# Fitting a nanobody to a DUF4440 protein

How does a binder grip a helical surface where small alanines sit among acidic, polar and basic side chains? That was the problem posed by this site on the DUF4440 domain-containing protein from Parapedobacter pyrenivorans. All structures here were computed rather than measured, so read every effect on binding as a prediction.

Target sequence: MIVLTVVTMAMGCNTPNKAVVSEADVTAAVESFREVMLNPDQSAFEALFHEALTYGHSNGLVESQETCIASMVSGKFKFTGLTFSQQTIDIVGNTAIVRHELVGQTHDADKEPGEVHLKVMMVWVQDSGKLRLVARQAVKINS

Starting nanobody: DVQLQASGGGSVQAGGSLRLSCVASQNVDSFFSMGWYRQVPGSQRERVALIINDAILLAGSVEGRFTISRDNAKNSIYLQMNNLKPEDSAVYYCRALGSNDYWGQGTQVTVSS

Co-folded model of the target and the binder:
Amino acid sequence: MIVLTVVTMAMGCNTPNKAVVSEADVTAAVESFREVMLNPDQSAFEALFHEALTYGHSNGLVESQETCIASMVSGKFKFTGLTFSQQTIDIVGNTAIVRHELVGQTHDADKEPGEVHLKVMMVWVQDSGKLRLVARQAVKINS
Amino acid sequence: DVQLQASGGGSVQAGGSLRLSCVASQNVDSFFSMGWYRQVPGSQRERVALIINDAILLAGSVEGRFTISRDNAKNSIYLQMNNLKPEDSAVYYCRALGSNDYWGQGTQVTVSS
């Protein structure tokens, strides 16, 4: 008795692979964040920020998602230039931990122009097919 | 390497319509963001319309007048521009952002009063 093994080639459906966090997507998300920080927009931040975001400033202030967006859009916190360097991305499941050095030119509302040098940690999560920022903390670099 | 080919620009009277097309050399749903920027001489490029994180973003100045769409089968995105105004005159650039930052060569839109 000859047993014929039928190899069935699966005709796959073309579905988007949104459940997998890729380094390319994280790199693009961080660049999009940099651009929106330079030209703030309510809807752009809502596309990038998780609703559970906690945003830690280098002075110890921590803002919620809604408050952070309002602060950036109003110009209470304003970057006029922004450069990231020494960036690393570590992917753990659906989560990406980003670290970089930030050099920023600032002109916050009612303040003189300034410059900041920070070390930053960001946490991005792939949730419901969207890669969004859920946590950010900055600290000042000691001279 | 990704190639982006923008087309559909031209001259139109105020109140008119144009449709811009951008054809990519790979699947357009593989990018984190894709969309349209515009530039007038002497200014920086400004964001017009993006598909980002599967959300649609429109600049406030074009909201209600412009529509961005994606056709994955044709590896294309489109910008439908209605009720055009003279201040919409610019070179329009298609952009795709993924592992790298890709720009098309641009297409001129000129709106006369």
């Amino acid at each position: 008795m000859i047993v014929l093994t039928v190899v069935t080639m699966a005709m796959g459906c073309n579905t988007p692979n949104k459940a997998v966090v890729s380094e390319a997507d994280v790199t693009a998300a961080v660049e999009s964040f940099r651009e929106v920080m330079l030209n703030p927009d309510q809807s752009a931040f809502e596309a990038l920020f998780h609703e559970a975001l906690t945003y830690g400033h280098s002075n110890g202030l921590v803002e919620s998602q809604e408050t952070c967006i309002a602060s950036m859009v109003s110009g209470k916190f304003k970057f006029t230039g922004l450069t990231f360097s020494q960036q690393t991305i570590d992917i753990v499941g659906n989560t990406a931990i980003v670290r970089h050095e930030l050099v920023g030119q600032t002109h916050d509302a009612d303040k003189e122009p300034g410059e900041v040098h920070l070390k930053v940690m960001m946490v991005w999560v792939q949730d419901s097919g969207k890669l969004r920022l859920v946590a950010r903390q900055a600290v000042k670099i000691n001279s | 390497d990704v190639q982006l080919q923008a087309s559909g620009g031209g001259s139109v009277q105020a109140g008119g319509s144009l449709r811009l097309s951008c054809v990519a050399s790979q699947n357009v749903d593989s990018f984190f963001s894709m969309g349209w920027y515009r530039q007038v001489p002497g200014s920086q490029r400004e964001r017009v319309a993006l598909i980002i994180n599967d959300a649609i973003l429109l600049a406030g100045s074009v909201e209600g007048r412009f529509t961005i769409s994606r056709d994955n089968a044709k590896n294309s995105i489109y910008l439908q521009m209605n009720n055009l105004k003279p201040e919409d005159s610019a070179v329009y650039y298609c952009r795709a952002l993924g592992s790298n930052d890709y720009w098309g060569q641009g297409t001129q839109v000129t709106v006369s009063s």

Each round altered the baseline, meaning the best nanobody so far.

## Leucine 97 to lysine

With this CDR3 substitution, predicted affinity fell sharply. Leu97 had rested against target Ala28 and Glu31, whereas the lysine variant could not be placed reliably. The position probably needed a nonpolar side chain despite the nearby acid. Leucine stayed.

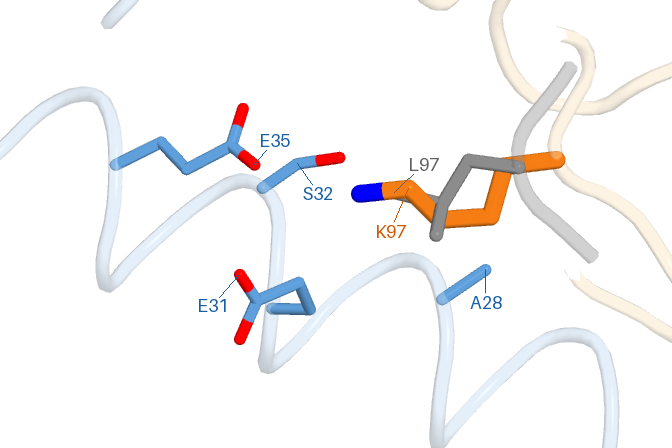
Leucine 97 to lysine, with the old side chain gray, the new one orange and target Ala28, Glu31, Ser32 and Glu35 blue. Dashes in these pictures mark polar contacts in a single prediction; the description keeps to bonds found in a majority of the models.

## Leucine 57 to glutamate, arginine 95 to tyrosine

According to the structural model, this pair greatly decreased binding, and it was dropped. Leu57 in CDR2 had touched target Ser43 and Ala44, while Arg95 in CDR3 had formed a salt bridge with target Glu35. No dependable complex emerged, and neither substitution could be blamed individually.

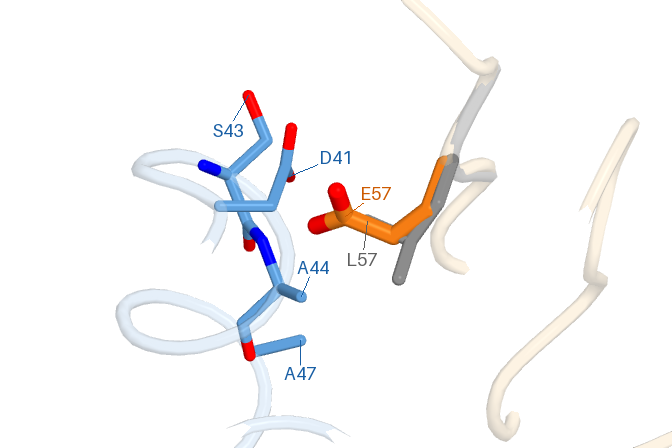
Leucine 57 to glutamate, overlaid on the earlier pose beside target Asp41, Ser43, Ala44 and Ala47.

## Asparagine 53 to glutamine, aspartate 101 to serine

Upon these substitutions, the complex was predicted to form more readily. In CDR2, Asn53 had hydrogen-bonded to the backbone of target Ala47 and Leu131. The longer Gln53 kept only the Leu131 bond, but lay against that residue as well as target Lys130. In CDR3, Ser101 made no lasting contact but removed a negative charge near target Glu35.

Binder Ile52 also shifted from target Leu48 to Ala47, and binder Leu97 reached target Ser32. Better packing, less repulsion or both could explain the gain. Both substitutions entered the baseline.

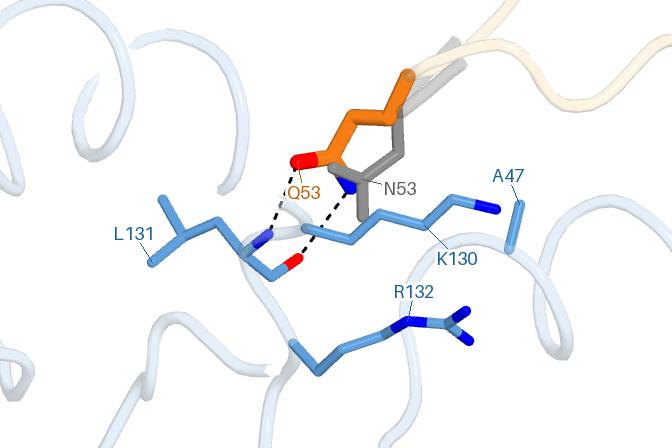
Asparagine 53 to glutamine beside target Ala47, Lys130, Leu131 and Arg132.

## Leucine 57 to valine

Here valine raised predicted binding and joined the baseline. It touched target Ser43 and Ala44 just as leucine had, so the contacts did not explain the gain. A shorter, beta-branched side chain may have fitted the helix while giving up less flexibility.

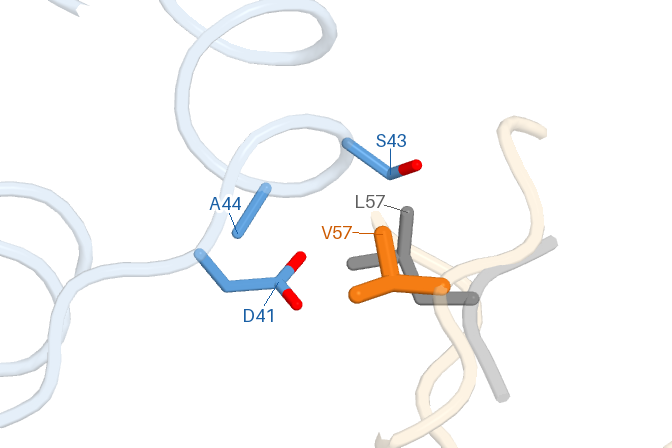
Leucine 57 to valine beside target Asp41, Ser43 and Ala44.

## Phenylalanine 32 to lysine, leucine 97 to phenylalanine

Engineered into the baseline, this pair loosened modelled binding severely and was discarded. Phe32 in CDR1 had covered target Ala28, Ala29, Ser32 and Leu48, but lysine reached only target Asp25. Phe97 traded target Ala28 for Glu35, which also gained bonds to binder Tyr37 and Arg47. Uncovering the largely nonpolar patch was the likelier cost.

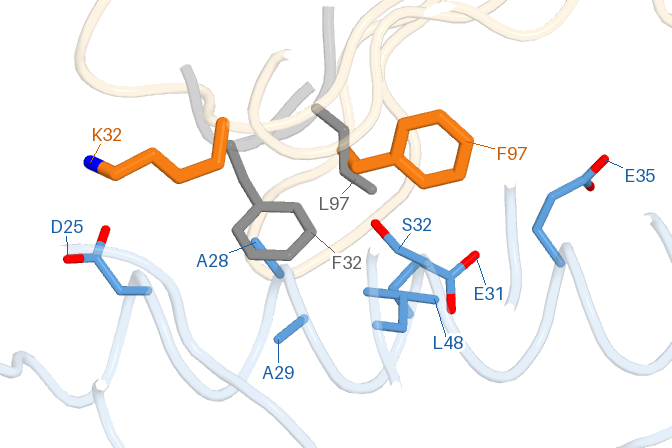
Phenylalanine 32 to lysine and leucine 97 to phenylalanine near target Asp25, Ala28, Glu35 and Leu48.

## Valine 57 to phenylalanine, serine 99 to asparagine

The computed binding call for this pair was a loss. Phe57 left target Ser43 and Ala44 for Asp41, and Asn99 in CDR3 only grazed target Ala24, where serine had sat closely. Either loss of packing could have mattered, and the baseline stood.

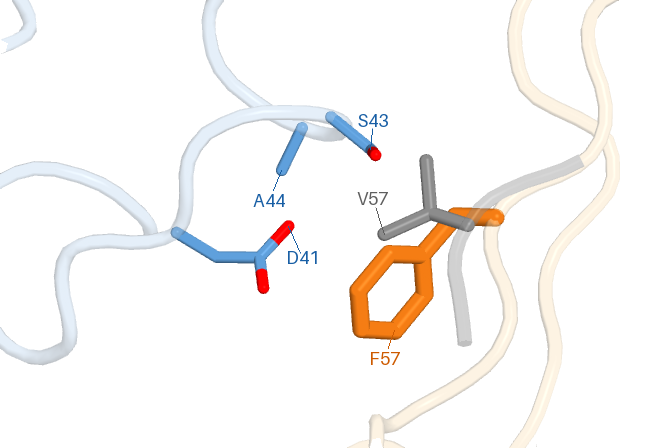
Valine 57 to phenylalanine beside target Asp41, Ser43 and Ala44.

## Phenylalanine 32 to tyrosine, glutamine 53 to isoleucine

With these substitutions, expected affinity dropped steeply. Tyr32 kept the ring's contacts and added packing and a backbone hydrogen bond at target Leu131. Ile53, lacking an amide, lost Leu131 and touched only target Lys130. The hydroxyl may have been a poor replacement for glutamine's bond, or costly to bury. Neither was kept.

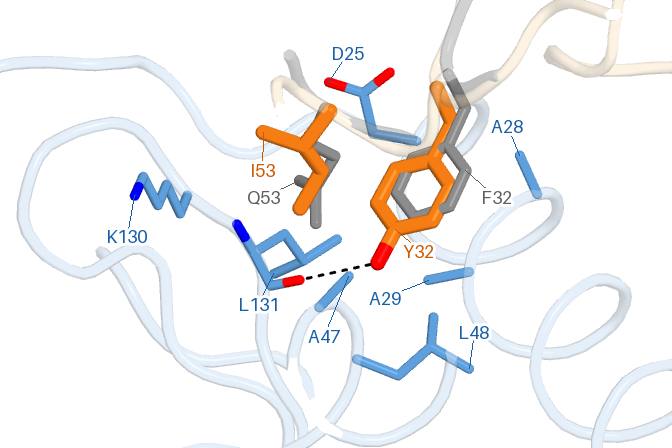
Phenylalanine 32 to tyrosine and glutamine 53 to isoleucine near target Ala28, Leu48, Lys130 and Leu131.

## Alanine 55 to aspartate, valine 57 to leucine

In the model, this pair left binding essentially unaffected, so the baseline stood. Ala55 in CDR2 had hardly reached target Ala47, whereas Asp55 formed salt bridges with target Lys130 and Arg132. Leu57 added target Ala47, which binder Ile52 lost. The bridges may have been worth little, or been offset by the return to leucine.

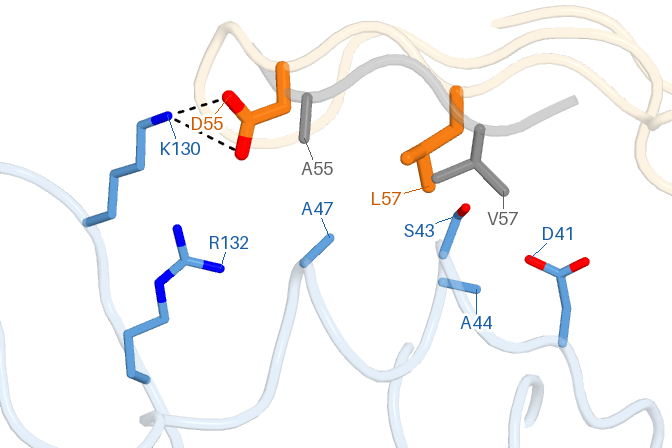
Alanine 55 to aspartate and valine 57 to leucine near target Ser43, Ala44, Lys130 and Arg132.

## Glutamine 53 to aspartate, valine 57 to leucine

After this double substitution, the predicted complex formed far less readily, and both changes were dropped. There was no trustworthy pose to inspect. Leu57 had allowed a defined complex before, so suspicion fell on Asp53, whose shorter, charged side chain probably could not reproduce glutamine's bond to target Leu131.

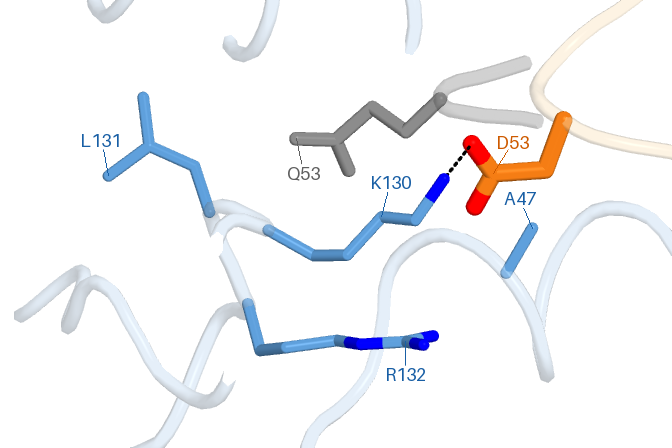
Glutamine 53 to aspartate beside target Ala47, Lys130, Leu131 and Arg132.

## Alanine 55 to glycine, arginine 95 to tryptophan

Here the substitutions kept predicted binding steady and were not adopted. Gly55, like alanine, only brushed target Ala47. Trp95 lost the salt bridge to target Glu35 and found no stable partner, but framework Arg47 of the binder paired with that glutamate, perhaps compensating.

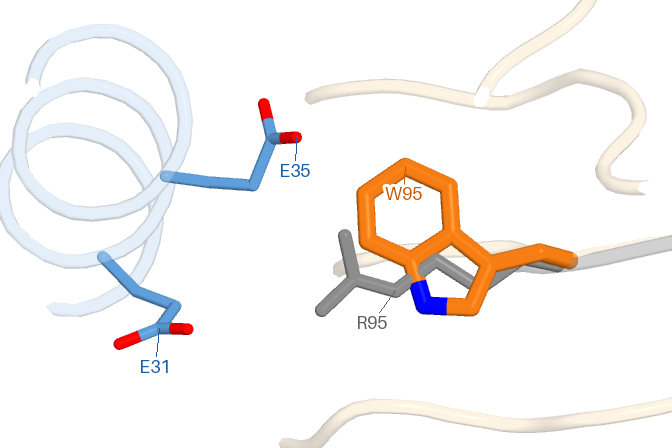
Arginine 95 to tryptophan beside target Glu31 and Glu35.

## Valine 57 to isoleucine, glycine 98 to aspartate

Built into the baseline, this pair preserved modelled binding. Ile57, beta-branched like valine, held target Ser43 and Ala44. Asp98 in CDR3 stayed at the fringe of target Ala24 and Ala28, as glycine had. The baseline was unchanged.

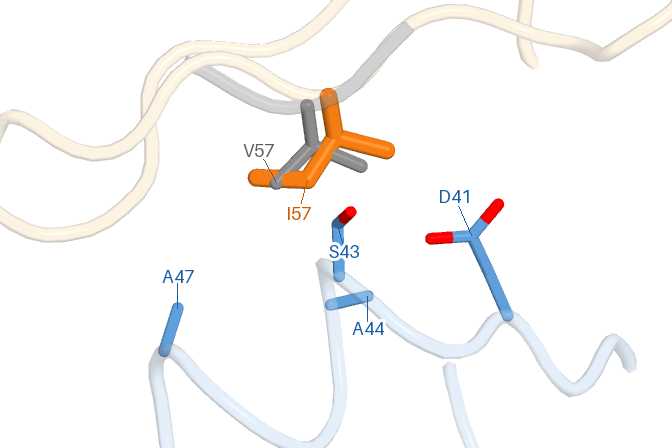
Valine 57 to isoleucine beside target Asp41, Ser43, Ala44 and Ala47.

## Phenylalanine 32 to isoleucine, valine 57 to leucine

The prediction for this pair was a loss of binding. Ile32 retained target Ala28 and Ala29 but missed Ser32 and Leu48, suggesting that hydrophobicity without the ring's reach was insufficient. Leu57 exchanged target Ser43 for Asp41 and may have contributed. Both were discarded.

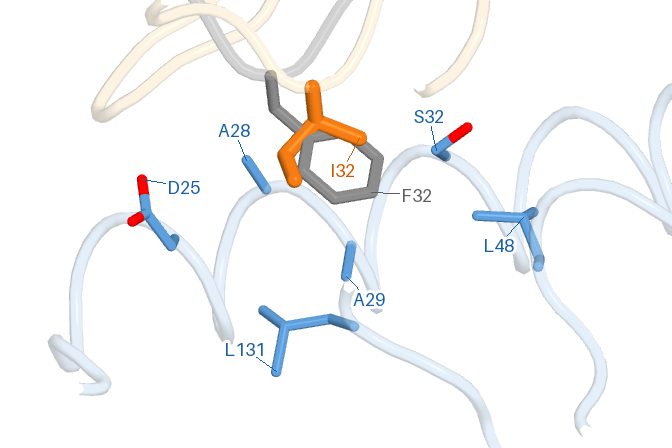
Phenylalanine 32 to isoleucine near target Ala28, Ala29, Ser32 and Leu48.

## Valine 57 to aspartate, arginine 95 to tryptophan

With these two substitutions, affinity was expected to decrease, and the baseline stood. Asp57 hydrogen-bonded to target Ser43 and the Ala44 backbone but sat near target Asp41. Trp95 leaned on target Glu35 without a salt bridge. Since tryptophan had been tolerated alongside Gly55, repulsion between the aspartates seemed the likelier cause.

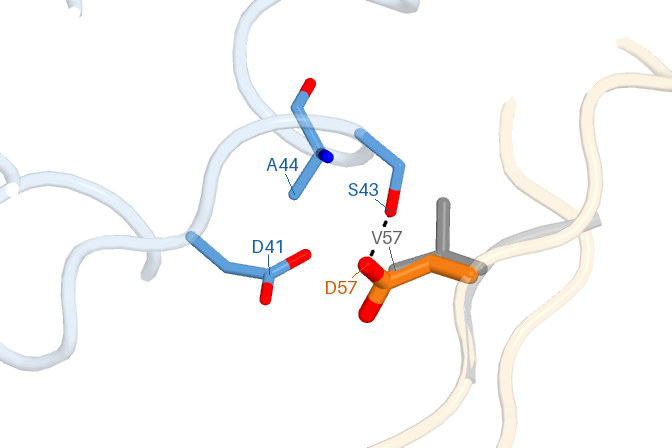
Valine 57 to aspartate beside target Asp41, Ser43 and Ala44.

## Phenylalanine 32 to leucine, leucine 97 to methionine

According to the model, these substitutions decreased binding, and neither was retained. Leu32, like isoleucine, reached only target Ala28 and Ala29. Met97 kept target Ala28 and Glu31 but lost Ser32. Thinner coverage of the helix at both positions plausibly explained the loss.

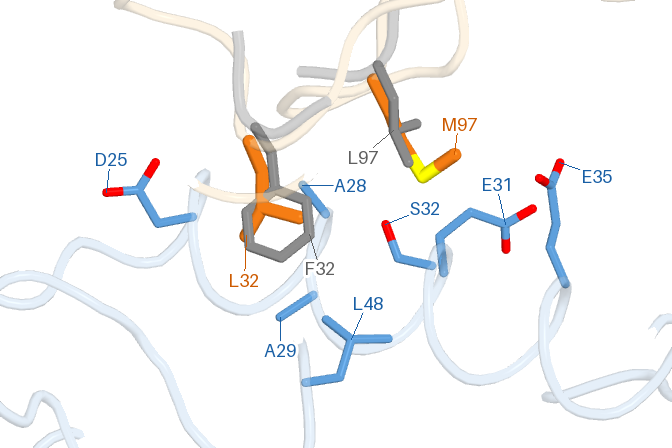
Phenylalanine 32 to leucine and leucine 97 to methionine near target Ala28, Glu31, Ser32 and Leu48.

## Alanine 55 to asparagine, leucine 97 to phenylalanine

Upon these changes, the complex was predicted to form about as readily, leaving the baseline in place. Asn55 touched target Ala47 and hydrogen-bonded to target Lys130, while Phe97 kept leucine's partners. Target Glu35 lost its bridge to binder Arg95 but gained a hydrogen bond from binder Tyr37. This tolerance of Phe97 suggested that Lys32 had driven the loss when those two were paired.

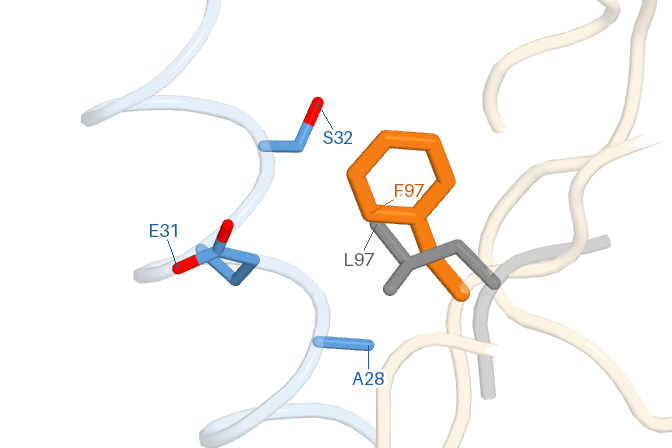
Leucine 97 to phenylalanine beside target Ala28, Glu31 and Ser32.

## Glycine 98 to alanine

Here alanine kept computed binding level and was not carried forward. Both residues merely skimmed target Ala24 and Ala28, so the added methyl apparently had little to grip.

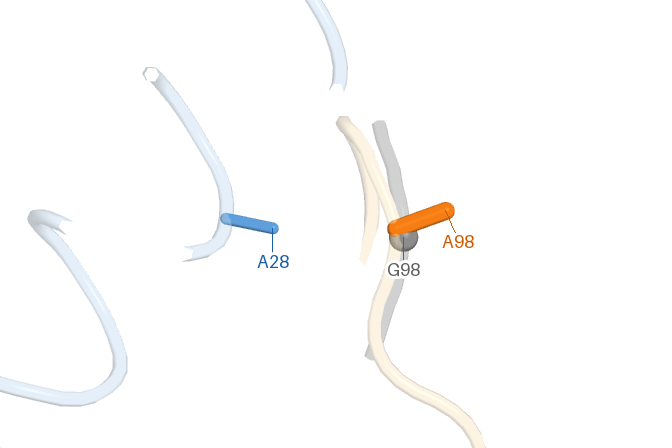
Glycine 98 to alanine beside target Ala28.

## What the predictions favored

The best design combined asparagine 53 to glutamine, leucine 57 to valine and aspartate 101 to serine. Its predicted binding was far better than the starting nanobody's, and its interface was modelled with confidence.

Final nanobody: DVQLQASGGGSVQAGGSLRLSCVASQNVDSFFSMGWYRQVPGSQRERVALIIQDAIVLAGSVEGRFTISRDNAKNSIYLQMNNLKPEDSAVYYCRALGSNSYWGQGTQVTVSS

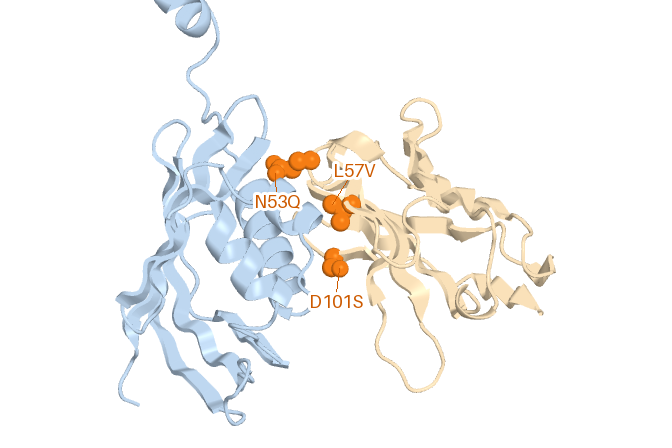
The whole final complex, with the target pale blue, the binder pale orange and side chains that differ from the start as orange spheres.

The predictions favored nonpolar coverage of the target's helices. That meant phenylalanine at binder position 32, spanning target Ala28, Ala29, Ser32 and Leu48, and leucine at 97, where phenylalanine was also tolerated. Position 57 was best served by valine, or comparably isoleucine, against target Ser43 and Ala44. Around this core, they favored Gln53 bonding to the backbone of target Leu131, together with neutral Ser101, although those two were never separated. Target Glu35 could be paired with binder Arg95 or with other polar partners.

The predictions disfavored lysine at binder position 97. They also went against variants that replaced Phe32 or Gln53, or put an acid or an aromatic ring at 57, though that evidence came from paired substitutions. Positions 55 and 98 accepted changes without a net gain, even when new salt bridges appeared.